Q: The target is a phosphoesterase from Bacillota, possibly just one domain of it.

Target sequence: MKIGVISDTHIPRASKAVPKEVFKIFSGAELIIHAGDIVEEAAIKELESIAPVIAVHGNRDSEELKSSLPENRILTLKGFRIGVLHGHGEKGTTLSRMPEFFKDEALDCIIFGHSHIPYNQMINNTLYFNPGSPTAKKRQKYPSVGIIVLDNEIHASIEYLQTK

Starting minibinder: MTLEEARERFRRFFEEAGGNPMFLEPDGPNGILLYARRDGRLRPIRLPFESRRERRRAVREYIRLYREWEERRRRQ

Predicted structure:
């Protein structure tokens, strides 16, 4: 199962639309997971042309999206348990909040966003995965998304966009 | 619902979903939402259980049956 993983699209503020390279990278995905800070529902509609979208809300999302989307999700996908949380909060770092939030869960993977920093590391048998932002405009960062492939293992990669 | 009822419901779900069973997630304290892809959309089905213990047992059974269903598809 190929899963497109995206976060912090910030449309229209950071970009007018989902970058077209994302559609090439997500080609053949069966599901798309958005880890929050969507801002405008139109970004979800664009991604739905590829595959169904599962989302959580982030701190920058409208009140409308915050009320229609959950704060977190815990999914059983092909026998893997996957947590999704934007990861915003007041104390600690984005990464440090992940184990605390999911402390009572046995997860194979935690997908998060918020920091705009791509992250892909196994810690204590849990994969921590942040796809970065496809619309990030910061000096030292390339825009990115994620790909997760589920078979007998979890395979995850950060996919960098060619900036235009 | 009982574990045996859940097992039967999962089998029907895999048969009805064809190639598009997607995932499950919790529904409140003791429930499950099952998702299948149909016409490009996710269609949830609600399954209630009496306890968290029964839900956990049902999730393990779902995973087992998913593996069996996936293997049968590979042979076709």
């Amino acid at each position: 199962m190929k899963i497109g993983v995206i976060s912090d699209t910030h449309i229209p503020r950071a970009s007018k639309a989902v970058p077209k390279e994302v559609f090439k990278i997500f080609s053949g995905a069966e599901l798309i997971i958005h880890a929050g800070d969507i801002v405008e529902e139109a970004a979800i509609k664009e991604l739905e042309s590829i595959a169904p979208v599962i989302a959580v809300h982030g701190n920058r999302d409208s009140e409308e999206l915050k009320s229609s989307l959950p704060e977190n999700r815990i999914l059983t996908l092909k026998g893997f348990r996957i947590g999704v949380l934007h990861g915003h909060g007041e104390k600690g770092t984005t990464l440090s909040r992940m184990p605390e939030f999911f402390k009572d869960e046995a997860l194979d993977c935690i997908i998060f966003g918020h920091s705009h920093i791509p992250y892909n590391q196994m810690i204590n048998n849990t994969l921590y995965f942040n796809p970065g932002s496809p619309t990030a405009k910061k000096r030292q960062k390339y825009p990115s998304v994620g790909i997760i492939v589920l078979d007998n293992e979890i395979h995850a990669s950060i996919e960098y966009l060619q900036t235009k | 619902m009982t574990l045996e009822e859940a097992r039967e419901r999962f089998r029907r779900f895999f048969e009805e979903a064809g190639g598009n069973p997607m995932f499950l997630e919790p529904d409140g304290p003791n429930g499950i939402l099952l998702y299948a892809r149909r016409d490009g959309r996710l269609r949830p089905i609600r399954l209630p259980f009496e306890s968290r213990r029964e839900r956990r047992r049902a999730v393990r059974e779902y995973i087992r049956l998913y593996r069996e269903w996936e293997e049968r598809r590979r042979r076709q």

A: Every structure and change in binding described here is computed, not measured.

Q: In the first round, is binding lost with R37K+L42P+E70D?

A: No, it's predicted to be preserved. On the binder's second strand, Lys37 rests against target Pro52 as arginine does. Proline at 42, on the third strand, gives up leucine's contacts with target Pro52 and Ile54, and the shorter Asp70, on the second helix, loses the salt bridge to target Lys78. Binder Tyr66 gains a hydrogen bond to that lysine, which may compensate. The starting sequence remains the working design.

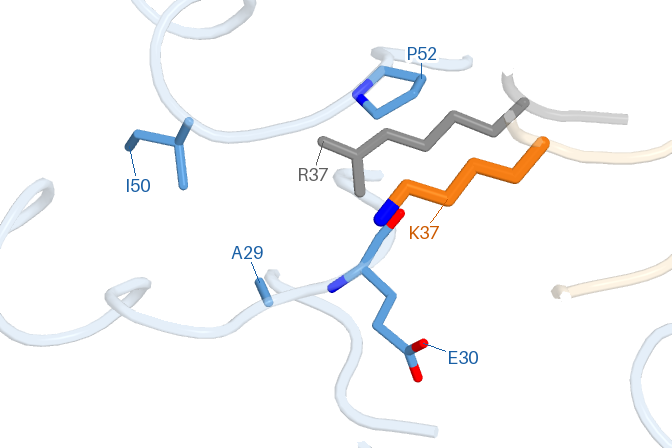
R37K near target Glu30 and Pro52, with the old side chain gray, the new one orange and target residues blue. Here and below, any dashes link polar atoms that lie close in one sampled model; the text goes by what most predictions agree on, which may be fewer bonds.

Q: Is F23L something I'd regret ordering, binding-wise?

A: Probably; predicted binding gets worse. Phe23, on the binder's first strand, nestles among target Leu31, Ile54, Leu75 and Leu77. Leucine is also hydrophobic but smaller, so it may fill that patch less well, though the variant can't be placed reliably enough to tell. Phe23 stays.

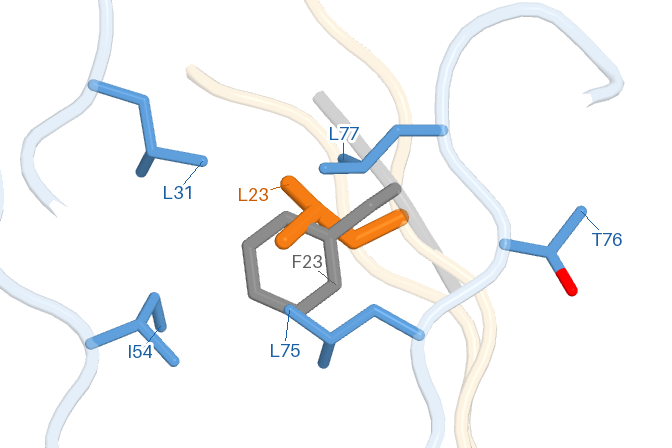
F23L with target Leu31, Ile54, Leu75 and Leu77.

Q: Is P21L expected to increase the binder's affinity for the target?

A: Yes, a large increase is expected. Pro21, in a binder loop, only grazes target Met1, whereas leucine settles against both Met1 and Leu31. The longer nonpolar side chain probably extends the hydrophobic contact beside binder Phe23. P21L joins the working design.

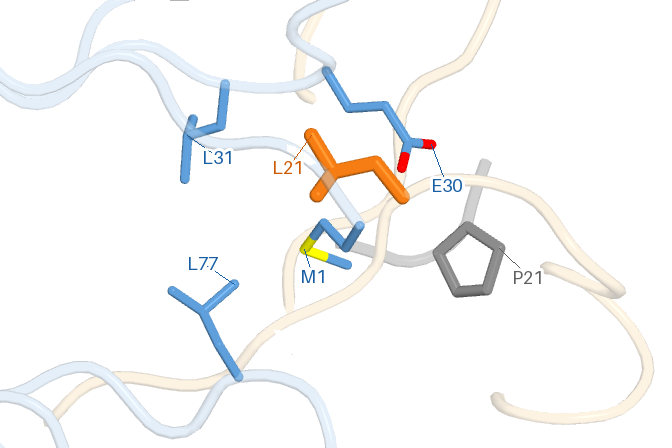
P21L with target Met1, Glu30, Leu31 and Leu77.

Q: R37L+G40Y+Y62L would impair recognition of the target. True?

A: True, the models have recognition badly impaired. In the working design, Arg37 hydrogen-bonds to the backbone of target Glu30 and touches Pro52, the loop residue Gly40 skims that same proline, and Tyr62, on the second helix, meets target Thr76. Leucine can't make arginine's hydrogen bond, and tyrosine at 40 adds considerable bulk. With no dependable model of this complex, no single mutation can be blamed, and none is kept.

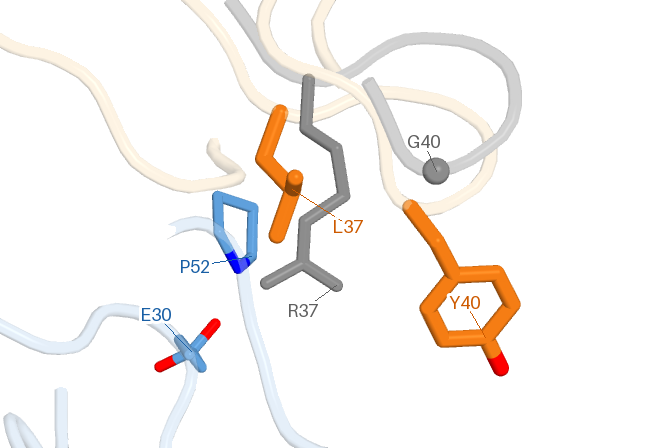
R37L+G40Y near target Glu30 and Pro52.

Q: Is binding lost with Y35Q?

A: Yes, predicted binding declines. Tyr35, on the binder's second strand, only brushes target Arg73, and glutamine makes no lasting contact. Elsewhere, binder Leu42 slips off target Ile54, while Tyr66 gains a hydrogen bond to target Lys78. The ring may help by supporting neighboring binder residues, so tyrosine stays.

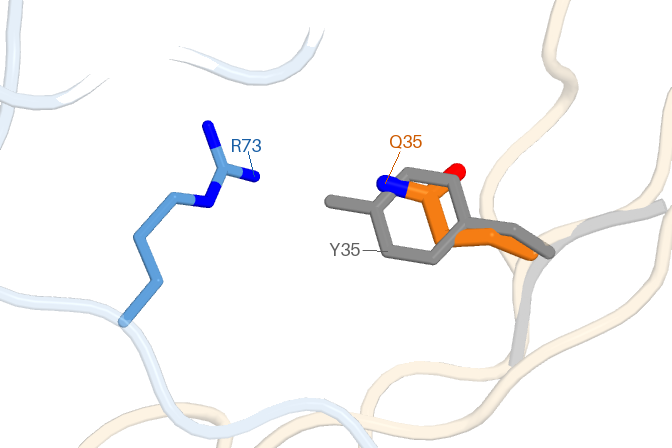
Y35Q beside target Arg73.

Q: Would I regret ordering E25K+P26R+R56V?

A: Probably; modelled binding gets much worse. On the binder's first strand, Glu25 forms a salt bridge with target Arg73 and lies against Leu75, while Pro26 touches target Ile74. Arg56, on the second helix, hardly reaches target Asp104. Positive charges at 25 and 26 could be repelled by the target's nearby arginines, but the variant's placement is uncertain and the mutations come together. All are dropped.

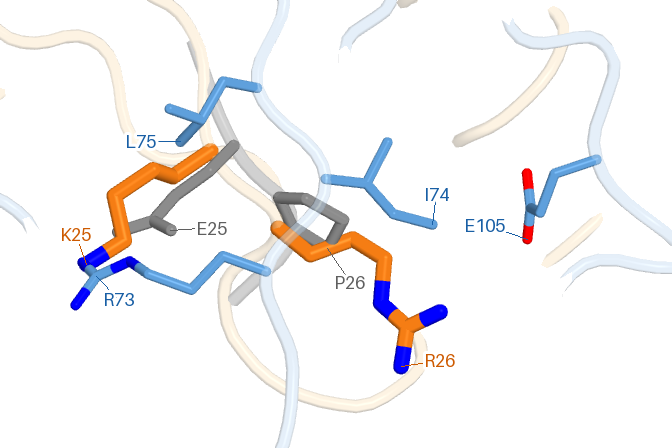
E25K+P26R laid onto the earlier design's pose, with target Arg73, Ile74, Leu75 and Glu105.

Q: Is L3I+P26E+I32V expected to increase affinity?

A: Yes, a large increase is expected. Binder positions 3, on the first helix, and 32, on the second strand, have no steady hold on the target before or after. Glu26 keeps proline's contact with target Ile74 and adds a backbone hydrogen bond to it, plausibly because glutamate has the amide hydrogen that proline lacks. It also forms a salt bridge with target Arg81, despite the like charge of target Glu105 nearby. Binder Phe23 and Glu25 gain contact with target Leu31 and Arg73, respectively. P26E looks the likeliest cause, but it isn't tested alone, and all three enter the working design.

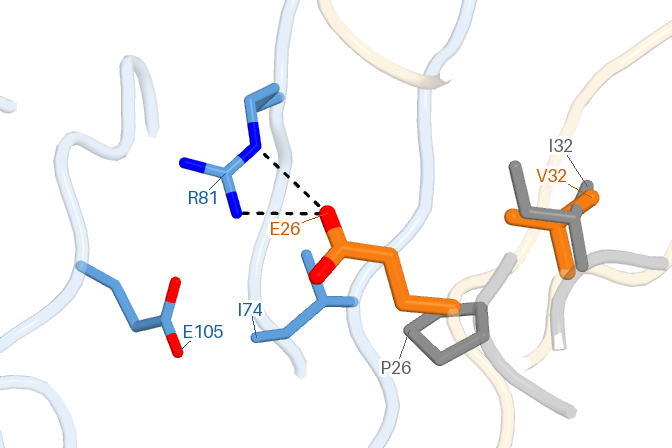
P26E+I32V with target Ile74, Arg81 and Glu105.

Q: F23N+E25A+V59I would impair recognition. True?

A: True, and the predicted loss is large. Asparagine replaces the ring that fills the target's hydrophobic patch with a small polar group, and alanine can't form the salt bridge to target Arg73. Val59, on the binder's second helix, is only at the fringe of target Thr76 and Arg81. The first two mutations are the natural suspects, though no trustworthy arrangement emerges to check against. The working design is unchanged.

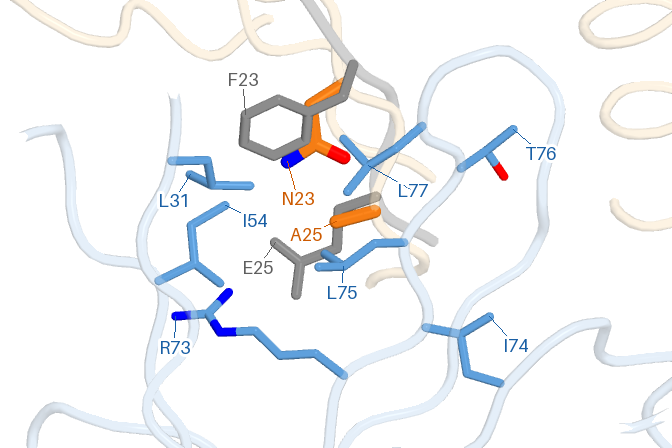
F23N+E25A with target Leu31, Ile54, Arg73, Leu75 and Leu77.

Q: Does Y35F cost any binding?

A: No, it's preserved in the predictions. Binder Tyr35 makes glancing contact with target Ile54 and Arg73, and phenylalanine makes none that persists. Set beside the glutamine result, this suggests that the ring matters and the hydroxyl doesn't. With nothing gained, Tyr35 stays.

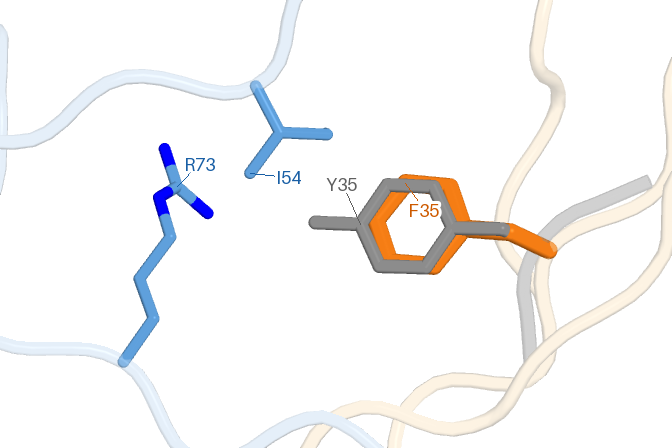
Y35F with target Ile54 and Arg73.

Q: Is R52K an order I'd regret?

A: Not really; computed binding is about the same. Arg52, on the binder's second helix, forms a salt bridge with target Glu105, which lysine doesn't maintain despite its matching charge. That bridge seems to contribute little. The mutation isn't adopted.

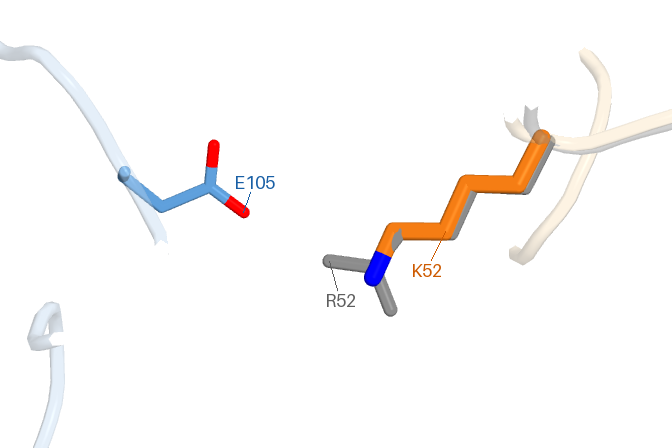
R52K near target Glu105.

Q: Should F23L+L42A+Y66F raise affinity?

A: No; a decrease is expected. Binder Leu23 still reaches target Ile54 and Leu77 but misses Leu31 and Leu75. Ala42 loses hold of target Pro52 and Ile54, while Phe66, on the second helix, lies along target Lys78 as tyrosine does. Since F23L alone also does worse on the starting design, thinner coverage of the hydrophobic patch is a reasonable explanation, though the other mutations may contribute. None carries forward.

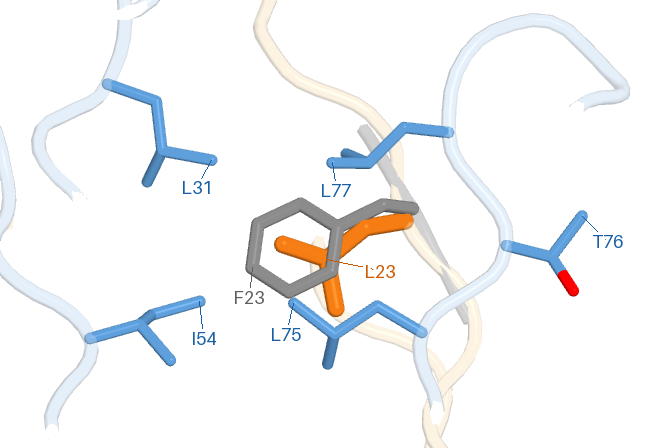
F23L among target Leu31, Ile54, Leu75, Thr76 and Leu77.

Q: L24F would impair recognition of the target. True?

A: True, predicted recognition suffers. On the binder's first strand, both leucine and phenylalanine touch target Thr76 and share a backbone hydrogen bond with it. However, Ile63, on the binder's second helix, loses contact with target Gly79, so the rigid ring may be crowding that helix. Leu24 stays.

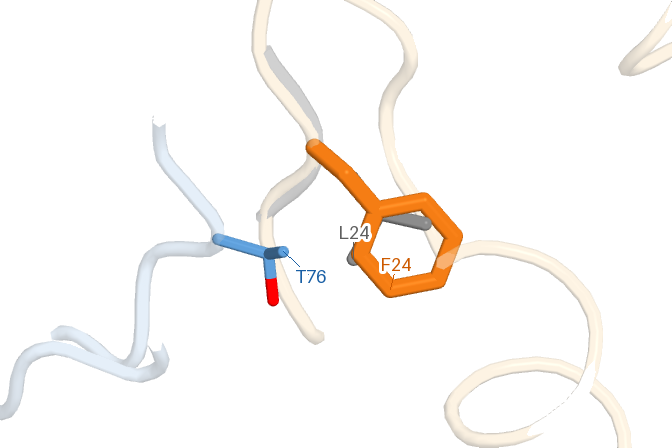
L24F beside target Thr76.

Q: Is binding lost with L24M?

A: No, it's predicted to hold. Binder Met24 keeps the same contact and backbone hydrogen bond with target Thr76, and binder Tyr66 picks up a hydrogen bond to target Lys78. A flexible chain apparently fits where a ring fits poorly, but it offers no clear advantage and isn't kept.

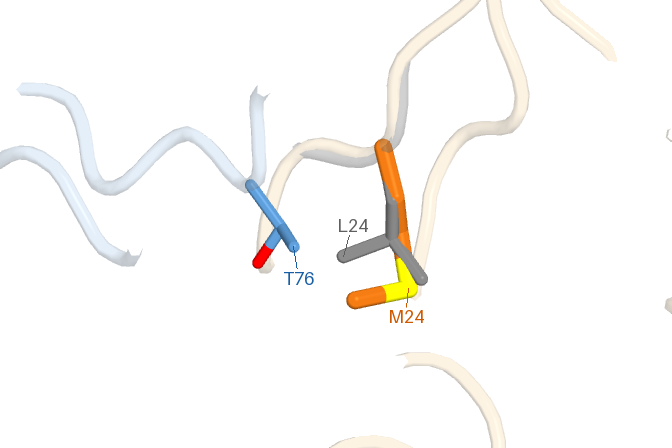
L24M beside target Thr76.

Q: Would I regret ordering F23K?

A: Probably; predicted binding gets much worse. Lysine abandons the phenylalanine's snug fit and merely skims target Thr76 and Leu77, presumably because burying a charge among nonpolar side chains is costly. Binder Arg37 also leaves target Pro52, and binder Glu70 loses its salt bridge to target Lys78, although binder Tyr66 now meets target Gly79. Phe23 is retained.

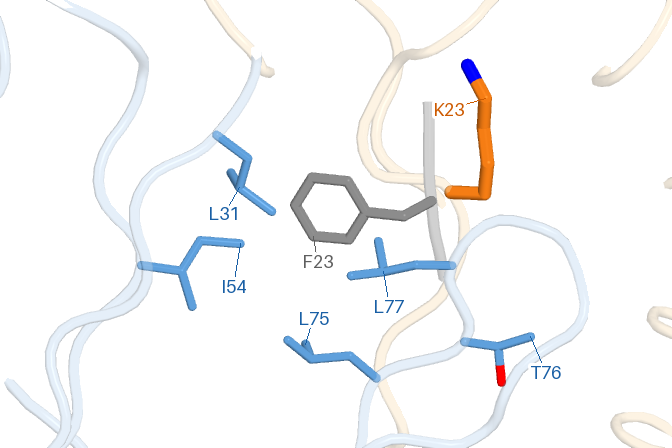
F23K with target Leu31, Ile54, Leu75, Thr76 and Leu77.

Q: Is L21I expected to increase affinity?

A: No; little change is expected. In the binder's loop, isoleucine keeps the contact with target Leu31 and trades Met1 for Glu30. Either branched hydrophobic side chain seems able to cover this edge of the patch. The working design keeps Leu21.

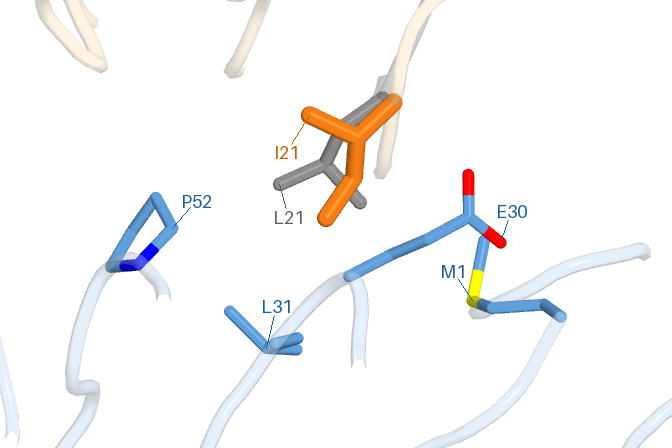
L21I with target Met1, Glu30, Leu31 and Pro52.

Q: F23Y+L24S+I63K would impair recognition. True?

A: True, the modelled impairment is severe. Tyrosine brings a hydroxyl to the hydrophobic patch that binder Phe23 occupies, serine shrinks the side chain facing target Thr76, and lysine puts a positive charge where binder Ile63 meets target Thr76, Gly79 and Arg81. Each could hurt, but the complex is too uncertain to show which does. All are set aside.

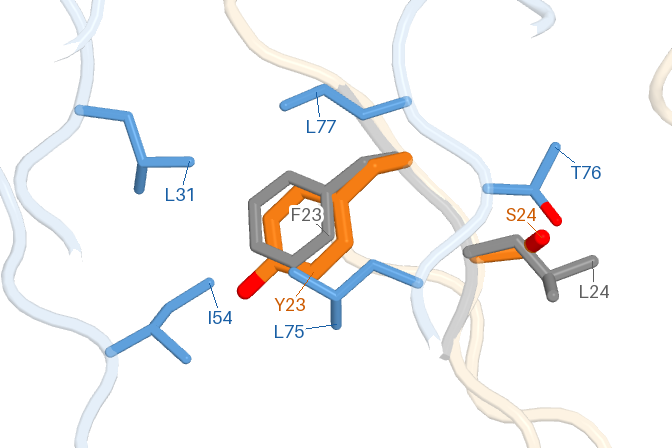
F23Y+L24S with target Leu31, Ile54, Leu75, Thr76 and Leu77.

Q: Is binding lost with E26D+R37Q+R52M?

A: No, it's expected to be preserved. Binder Asp26 keeps both the backbone hydrogen bond to target Ile74 and the salt bridge to Arg81, and binder Gln37 still touches target Pro52. Met52 on the binder loses the bridge to target Glu105, but binder Arg56 takes it over, and binder Val59 closes on target Arg81. These shifts may balance out, and the working design stands.

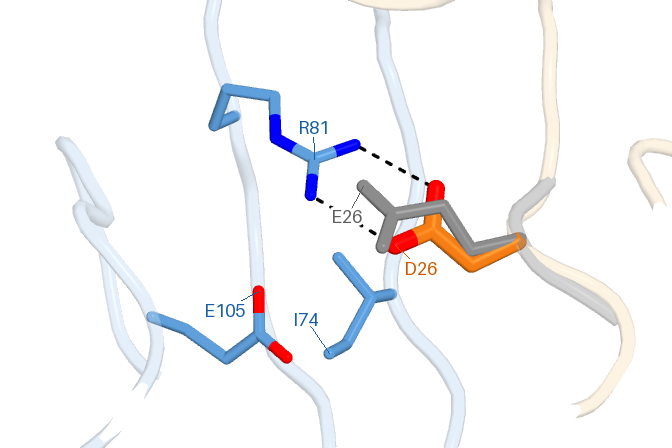
E26D with target Ile74, Arg81 and Glu105.

Q: Which design is best overall?

A: The one carrying L3I+P21L+P26E+I32V, reached in round seven. Its interface is modelled with confidence, and it's predicted to bind far better than the start.

Final sequence: MTIEEARERFRRFFEEAGGNLMFLEEDGPNGVLLYARRDGRLRPIRLPFESRRERRRAVREYIRLYREWEERRRRQ

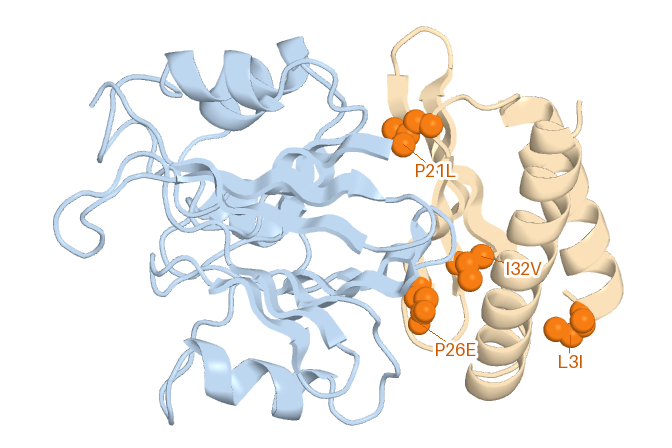
The whole final complex, with the target pale blue, the binder pale orange and side chains that differ from the start as orange spheres.

Q: What does this target want from a binder?

A: The predictions favor a strand that pairs with the target's, through backbone hydrogen bonds from binder positions 24 and 26 to target Thr76 and Ile74. Beside it, they favor phenylalanine at 23 to fill the patch of target Leu31, Ile54, Leu75 and Leu77, with leucine or isoleucine at 21 extending the cover. Position 24 suits leucine or methionine, and 35 an aromatic ring.

Acidic residues at 25 and 26 complement target Arg73 and Arg81, although the evidence comes from combined mutations. Binder Tyr62, Ile63 and Tyr66 add contact around target Thr76, Lys78 and Gly79, while the salt bridges from binder 52 and 70 appear dispensable.

The predictions argue against leucine or lysine at 23, phenylalanine at 24, glutamine at 35 and proline at 21. Less directly, they discourage other polar residues at 23, proline at 26, and positive charges at 25 and 26.